The surface this antibody covers is part helix and part strand, with a short loop at one edge. It is crowded with arginines and acidic side chains, interrupted by a patch of valines and alanines. It belongs to an antibiotic biosynthesis monooxygenase from Actinomycetes.

Target sequence: MSGPGGGSTRSGQVRVSVLLDVPEQEAEELRLAYKGISAALAGTAGLLGNELLRDTADPRAWTVMSVWRDLPSFRVWEDGPDHRAQTAPLRRWVRGARVQRVELCY

The binder is an antibody Fv, with heavy (HC) and light (LC) variable domains.

Starting design: VH: EVQLVQSGAEVKKPGESLKISCQAFGYTFTKYNIEWIRQMPGQGLEWIGLILPKNSITNYNENFKGQATLSADKSSSTAYLQWSSLKASDTAMYFCARGPSEKESHSALGYWGQGTMVTVSS VL: DVVMTQTPLSLPVTPGEPASISCTSGQSFDEDFGWSRLHWYLQKPGQSPKLLIYKTSNRASGVPDRFSGSGSGTDFTLKISRVEAEDVGVYFCSQVFFGLITFGQGTKLEIK

Here is the predicted structure of the unmutated complex.
């Protein structure tokens, strides 16, 4: 059960995965960049959570995962003024991104 | 009406610095990025970077980090591009443009200043 | 490594005939992420660039309906159904990638 927003946020959610290729010697730099991005994202309308993940089998493969209430709220942020500056620190590592429209089944 | 008015043309020597302005009219200055683009003679467009006047947060094209500095003065609704230690190859038309607001559904540059020609010659 | 490639770079056209300009992005995202940020600008001689098409296919205010945009993935097209003398200028595509704007090289449309 999701927190704020009640039961309507369990369906129509969007998960955005930003796929990163990060040399092992740059891992700490990535963590610091993400910490700043995560702090700047706090309170963004429609953002339900975000996390930084690393594949345990491939130490170069990292993912920034964010969860959004719905696609329009993600689009407003994605196309807005804050996104342009907030995501720039990740740019050099980005190899791809995925957007999934999902339903929270539990 | 939304309008961006830039400072006038400048003639500079190599090694000198540049500061050009972009004054915004007809909208809430703090809610939109001001973006800077240059165009060398006969060439295409190069994005330099942006500033969000609300909080002065900037994002630079890596090719221009260390050369370009963006700033904004909220009280005069004016953004500035500064360029340190000019070279002849920095001769270009410099444009400012307004980026999207959080409420818009696109990321395009809908409003452009008239451009400021900067000539750098020895 | 975000590169926008336009073809052709020079496009002479007889008035009244159609024209087509291609733009290929070196960075591909799925349709919900990357393609929605592809835009087209027209820079008429001696003028600042002006927004022509935003988000692949949406005409900016005041743009005649003879201009249309399409595409997906990495491949995008601007079409002019019937070229007029006022359409002369340089056409640029652009993409936004994690805050970075990258422009294509430009396509110079000329009347022949």
């Amino acid at each position: 059960m999701s927190g704020p927003g009640g039961g309507s946020t369990r369906s129509g959610q969007v998960r955005v995965s930003v796929l990163l290729d990060v040399p092992e010697q740059e891992a700490e730099e990535l963590r610091l960049a993400y910490k700043g991005i995560s702090a700047a994202l706090a309170g963004t309308a429609g953002l339900l959570g975000n996390e930084l993940l690393r594949d345990t089998a491939d130490p170069r493969a990292w993912t920034v995962m964010s969860v959004w209430r719905d696609l329009p709220s993600f689009r407003v942020w994605e196309d807005g003024p804050d996104h342009r500056a907030q995501t720039a620190p990740l740019r050099r590592w980005v190899r791809g991104a995925r957007v999934q429209r999902v339903e929270l089944c539990y | 009406e939304v309008q961006l008015v830039q400072s006038g043309a400048e003639v500079k020597k190599p090694g000198e610095s540049l500061k050009i302005s972009c004054q915004a009219f007809g909208y809430t200055f703090t809610k939109y990025n001001i973006e800077w683009i240059r165009q060398m003679p006969g060439q295409g467009l190069e994005w330099i970077g942006l500033i969000l006047p609300k909080n002065s947060i900037t994002n630079y094209n890596e090719n221009f980090k260390g050369q370009a500095t963006l700033s904004a003065d909220k009280s005069s609704s004016t953004a500035y591009l500064q360029w340190s230690s000019l070279k002849a190859s920095d001769t270009a038309m410099y444009f400012c443009a307004r980026g999207p607001s959080e409420k818009e559904s696109h990321s395009a540059l809908g409003y452009w200043g008239q451009g400021t020609m900067v000539t750098v010659s020895s | 490594d975000v590169v926008m490639t336009q073809t052709p770079l020079s496009l002479p056209v007889t008035p009244g005939e159609p024209a087509s300009i291609s733009c290929t992005s070196g960075q591909s995202f799925d349709e919900d992420f990357g393609w929605s940020r592809l835009h087209w600008y027209l820079q008429k001689p001696g003028q600042s660039p002006k927004l022509l098409i935003y988000k692949t296919s949406n005409r900016a205010s005041g743009v005649p309906d003879r201009f249309s945009g399409s595409g997906s993935g990495t491949d995008f097209t601007l079409k002019i159904s019937r070229v007029e003398a006022e359409d002369v200028g340089v056409y640029f595509c652009s993409q936004v990638f994690f805050g970075l704007i990258t422009f294509g090289q430009g396509t110079k449309l000329e009347i022949k």

All structures and binding outcomes here come from a predictive model, not from experiments. Numbering runs sequentially along each chain, and residues without an HC or LC label are the target's.

What happens with LC S36R, which replaces a CDR-L1 serine that has no lasting contact with the target? The edit is predicted to strengthen binding, and this design becomes the running best. The arginine lies against R75 and E78 and forms salt bridges with E78 and D79. Reaching that acidic pair probably outweighs the repulsion from R75.

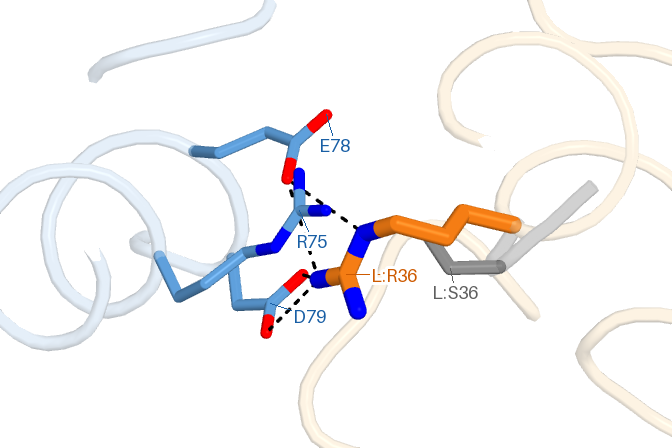
LC S36R beside R75, E78 and D79, with the old side chain gray, the new one orange and target residues blue. Here and below, any dashes link polar atoms that lie close in one sampled model; only those that persist from model to model count as bonds in the text.

How do HC L50I, HC L52T, LC R36S and LC F97V fare together? The leucines rest on R84 and P81 respectively, the arginine pairs with E78 and D79, and the phenylalanine covers R91 and V94. The design ranks far lower. HC I50 still meets R84, but HC T52 and LC V97 only graze the target, and LC S36 loses the salt bridges. Undoing the previous round likely explains part of the drop.

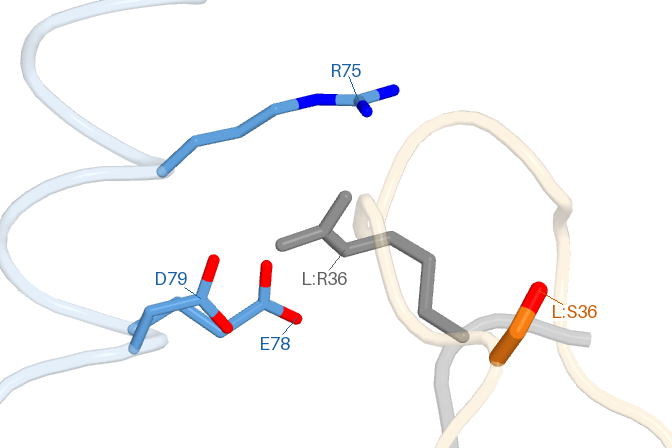
LC R36S with target residues R75, E78 and D79.

What about LC D30E, LC K55Y, LC F98L and LC G99Y? The aspartate touches R98 and V99, the lysine pairs with D79, the phenylalanine sits among V18, T87, R91 and V94, and the glycine's backbone hydrogen bonds to R84. Predicted binding weakens sharply. The antibody cannot be placed reliably, so there are no contacts to explain why.

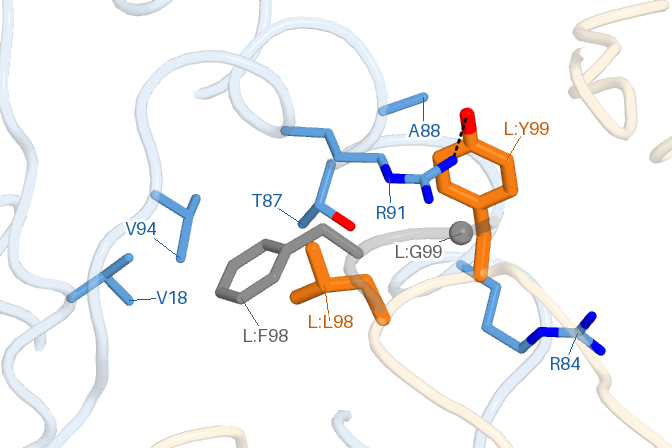
LC F98L and LC G99Y with V18, R84, T87, A88, R91 and V94.

Does the ranking move with LC F33I and LC V96E, whose original side chains lean on A97 and R84 respectively? The design ranks higher, and both edits carry forward. The isoleucine touches V99 as well as A97, while the glutamate lies against R84 without a salt bridge. A better hydrophobic fit or a favorable charge near R84 could be responsible.

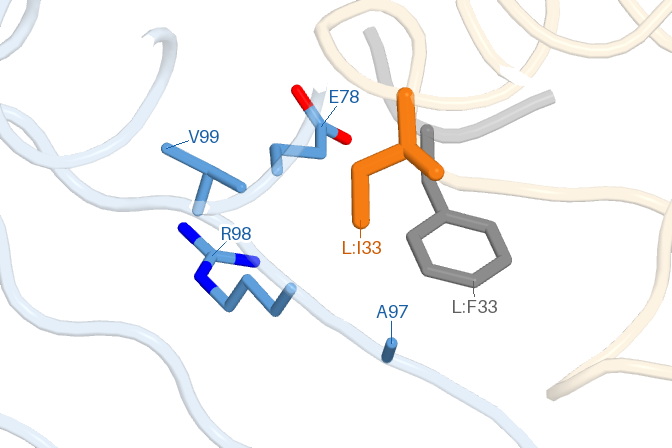
LC F33I with E78, A97, R98 and V99.

HC N59 touches A88 and hydrogen bonds to R91, so what does HC N59F do? It is predicted to weaken binding. The ring keeps A88 but cannot make the hydrogen bond. R91 also loses its salt bridge to HC E62 and its bonds to the backbones of HC Y60 and LC F98, suggesting that the asparagine helps hold it in a polar network.

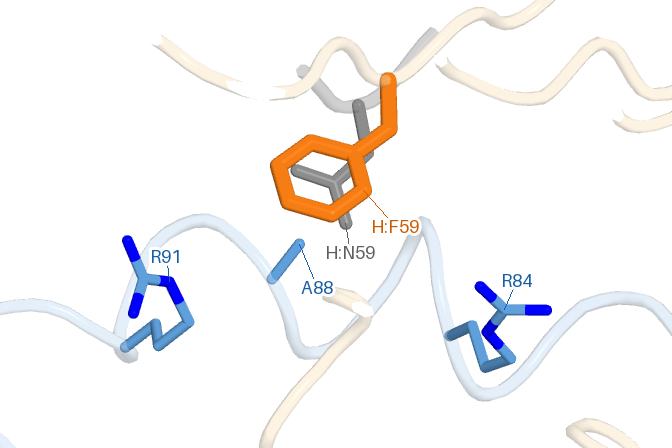
HC N59F with R84, A88 and R91.

What comes of combining HC S107L, LC D32Y, LC R36E and LC F98Y? Beforehand, the serine brushes R84, the aspartate contacts R75 and V99, the arginine bridges E78 and D79, and the phenylalanine occupies the V18 patch. This round ranks far lower. HC L107 reaches R84 and LC Y98 keeps the ring's contacts, but LC Y32 disengages. LC E36 pairs with R75 and R101 yet sits near the like charge of E78, plausibly a poor trade.

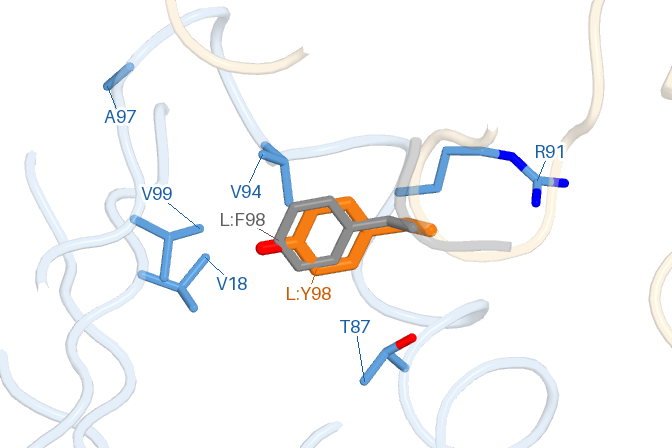
LC F98Y with V18, T87, R91, V94, A97 and V99.

And LC D30M with LC G99Y, replacing the aspartate by R98 and V99 and the glycine bonded to R84? Binding is predicted to weaken greatly. The methionine touches A97 and R98 but drops the hydrogen bond to V99's backbone. The tyrosine keeps the R84 bond and presses against R84, A88 and R91, while R91 loses its links to HC N59 and HC E62. The added bulk may disturb that network.

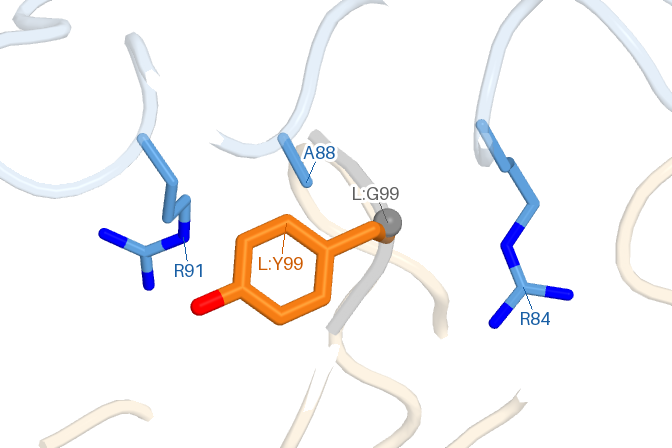
LC G99Y with R84, A88 and R91.

How does the design respond to LC R36H and LC F98L, at the E78 and D79 salt bridges and the V18 patch? It falls far down the ranking. Histidine hydrogen bonds to D79 but makes neither salt bridge, and leucine retains R91 and V94 without reaching V18 or T87. Lost charge and lost reach may both contribute.

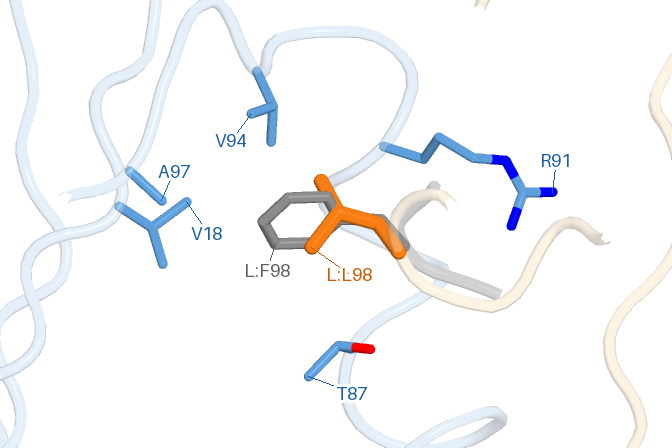
LC F98L with V18, T87, R91, V94 and A97.

What do HC K31S, HC K103G, HC E104L and HC H106D bring? HC K31 skims P81, the next two have no stable contact, and the histidine lies on E78 and D79, bonding to E78's backbone. The set ranks higher and becomes the running best. HC D106 settles against D79, G80 and R84, with a backbone hydrogen bond to R84, while the other three make only glancing contact. An acid near R84 may help, as may a reshaped CDR-H3, but no edit is isolated.

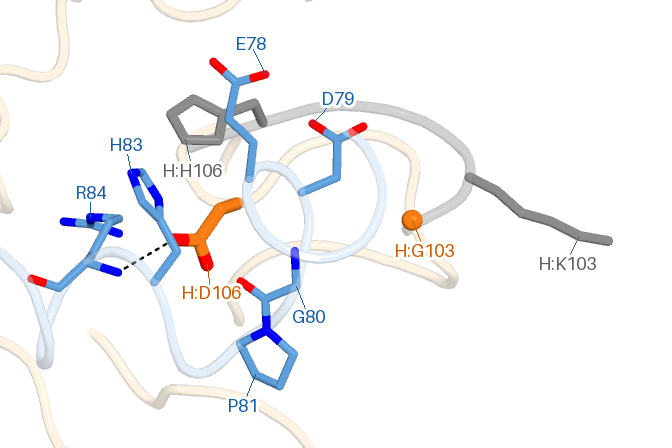
HC H106D and HC K103G with E78, D79, G80, P81, H83 and R84.

Where do HC P100R, HC D106S, LC R36H and LC F98Y lead? The proline has no regular partner, the aspartate touches D79, G80 and R84, and the LC residues hold the acidic pair and the V18 patch. The result is a large predicted weakening. HC R100 finds no partner, HC S106 hydrogen bonds to D79, G80 and R84, and LC Y98 preserves its contacts. LC H36 touches only R75, making the missing salt bridges a likely contributor.

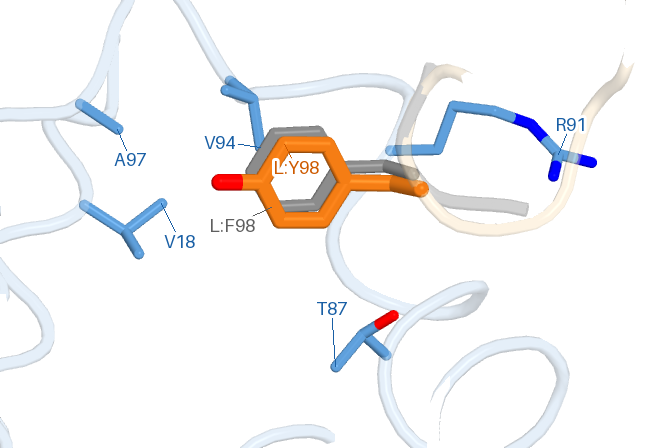
LC F98Y with V18, T87, R91, V94 and A97.

What if the edits are HC E35Y, HC L52I, HC S105G and HC S107T? The glutamate forms a salt bridge with R84, the leucine rests on P81, and the serines brush D79 and R84 respectively. The variant ranks far lower, with no dependable model of the complex. Removing R84's charge partner is a reasonable suspect, though no contacts can confirm it.

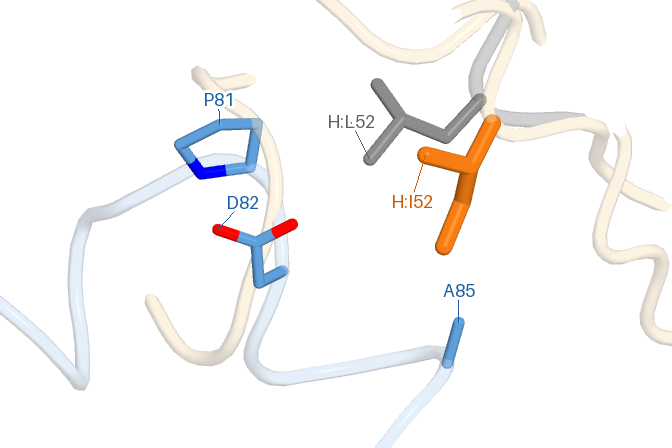
HC L52I, laid onto the earlier design's pose, with P81, D82 and A85.

What is the effect of HC D106P with LC D32E? The HC aspartate meets D79, G80 and R84, and the LC aspartate meets R75, V99 and R101. Predicted binding is about the same, so the running best stays. Proline keeps only D79, while glutamate adds a salt bridge to R75. The changes may offset each other, or neither may matter much.

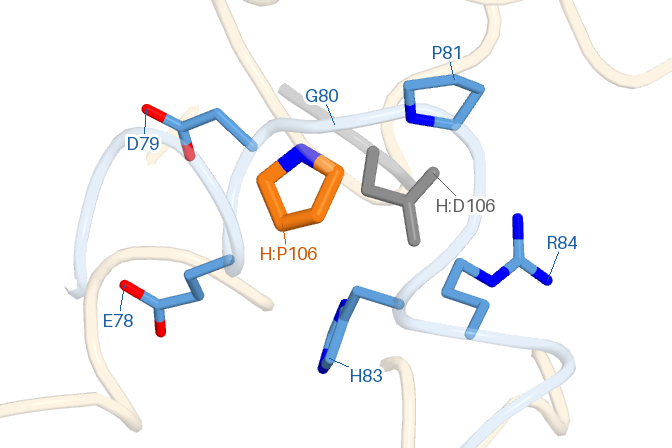
HC D106P with E78, D79, G80, P81, H83 and R84.

How about HC N33F and LC F97L, where the asparagine bonds to P81's backbone and the phenylalanine covers R91 and V94? The pair is predicted to weaken binding severely. No trustworthy pose emerges, so the cause is uncertain, although a phenylalanine side chain cannot supply the asparagine's hydrogen bond.

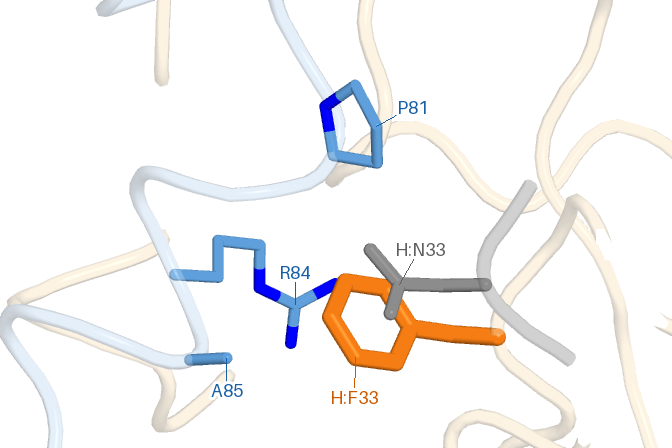
HC N33F with P81, R84 and A85.

What follows from LC E96D and LC F97M, changing neighbors that lie against R84 and against R91 and V94? The design ranks lower. The aspartate gains a salt bridge to R84, but the methionine hardly reaches R91, and LC F98 loses V18, T87 and its backbone bond to R91. The ring of LC F97 may help position the ring next door.

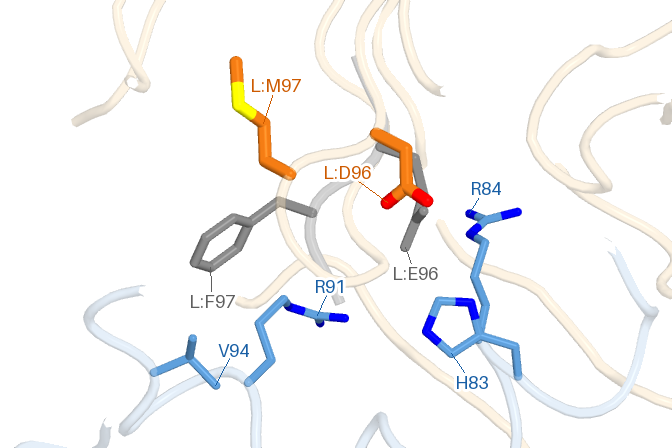
LC E96D and LC F97M with H83, R84, R91 and V94.

What does LC T56A do to a CDR-L2 position with no persistent target contact? The ranking is essentially unchanged, and the edit is not kept. Alanine makes no contact either, which is probably why.

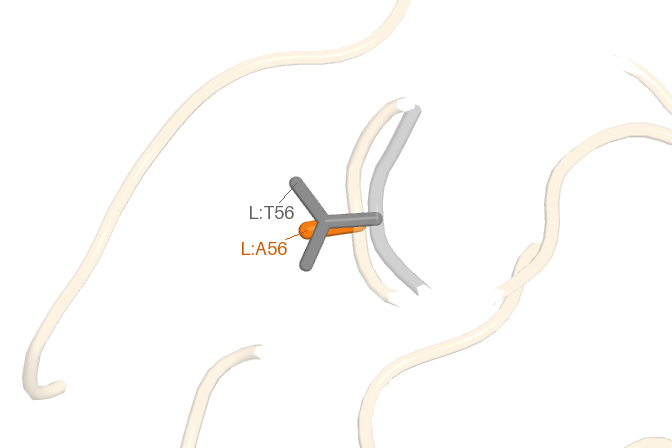
LC T56A, with no target residue close enough to draw.

What happens when LC G99K alone replaces the glycine whose backbone bonds to R84? The design ranks far lower. Lysine keeps that bond, adds hydrogen bonds to H83 and T87, and lies along R84, T87, A88 and R91. However, LC F97 loses R91, LC F98 loses T87, and LC D30 loses its bond to V99. As with tyrosine, a large side chain here seems to gain contacts at its neighbors' expense.

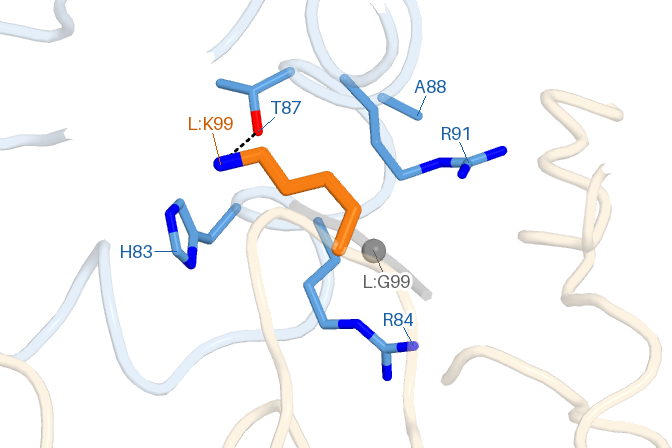
LC G99K with H83, R84, T87, A88 and R91.

What about restoring starting residues with HC S31K, HC D106H, LC R36S and LC E96V? In the running best, the serine skims P81, the aspartate meets D79, G80 and R84, the arginine bridges the acidic pair, and the glutamate touches R84. Predicted binding weakens. HC K31 and LC V96 match their predecessors' contacts, and HC H106 engages D79, G80, P81 and R84. LC S36 only brushes R75 and E78, so its lost salt bridges are the likeliest cause.

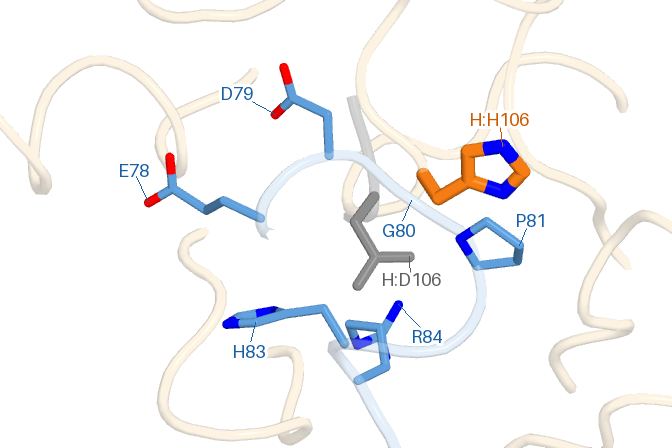
HC D106H with E78, D79, G80, P81, H83 and R84.

The best design overall comes from the ninth round. It carries LC F33I, LC S36R, LC V96E, HC K31S, HC K103G, HC E104L and HC H106D. It ranks far higher than the start, and its interface is predicted with confidence.

Final design: VH: EVQLVQSGAEVKKPGESLKISCQAFGYTFTSYNIEWIRQMPGQGLEWIGLILPKNSITNYNENFKGQATLSADKSSSTAYLQWSSLKASDTAMYFCARGPSEGLSDSALGYWGQGTMVTVSS VL: DVVMTQTPLSLPVTPGEPASISCTSGQSFDEDIGWRRLHWYLQKPGQSPKLLIYKTSNRASGVPDRFSGSGSGTDFTLKISRVEAEDVGVYFCSQEFFGLITFGQGTKLEIK

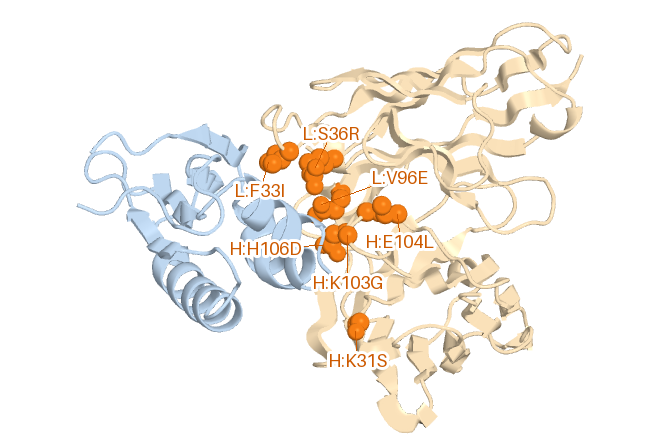
The whole final complex, with the target pale blue, the binder pale orange and side chains that differ from the start as orange spheres.

So what does this target want? The predictions favor matching its charges locally. The clearest case is arginine at LC 36 facing E78 and D79, supported by LC R37 and LC K55, while HC K54 pairs with D82. Acidic residues face the target's arginines: HC E35, LC E96 and HC D106 surround R84, and LC D32 pairs with R101. Asparagine at HC 59 is preferred over phenylalanine beside R91.

For the nonpolar surface, the predictions favor phenylalanines at LC 97 and LC 98, together covering V18, T87, R91 and V94, with a hydrophobic residue at LC 33 near V99. Every design replacing either phenylalanine ranks lower, though always alongside other edits. LC 99 is best left as glycine.

They disfavor bulk at LC 99, losing the positive charge at LC 36, and disturbing the hydrogen bonds around R91, even when the replacement makes new contacts of its own.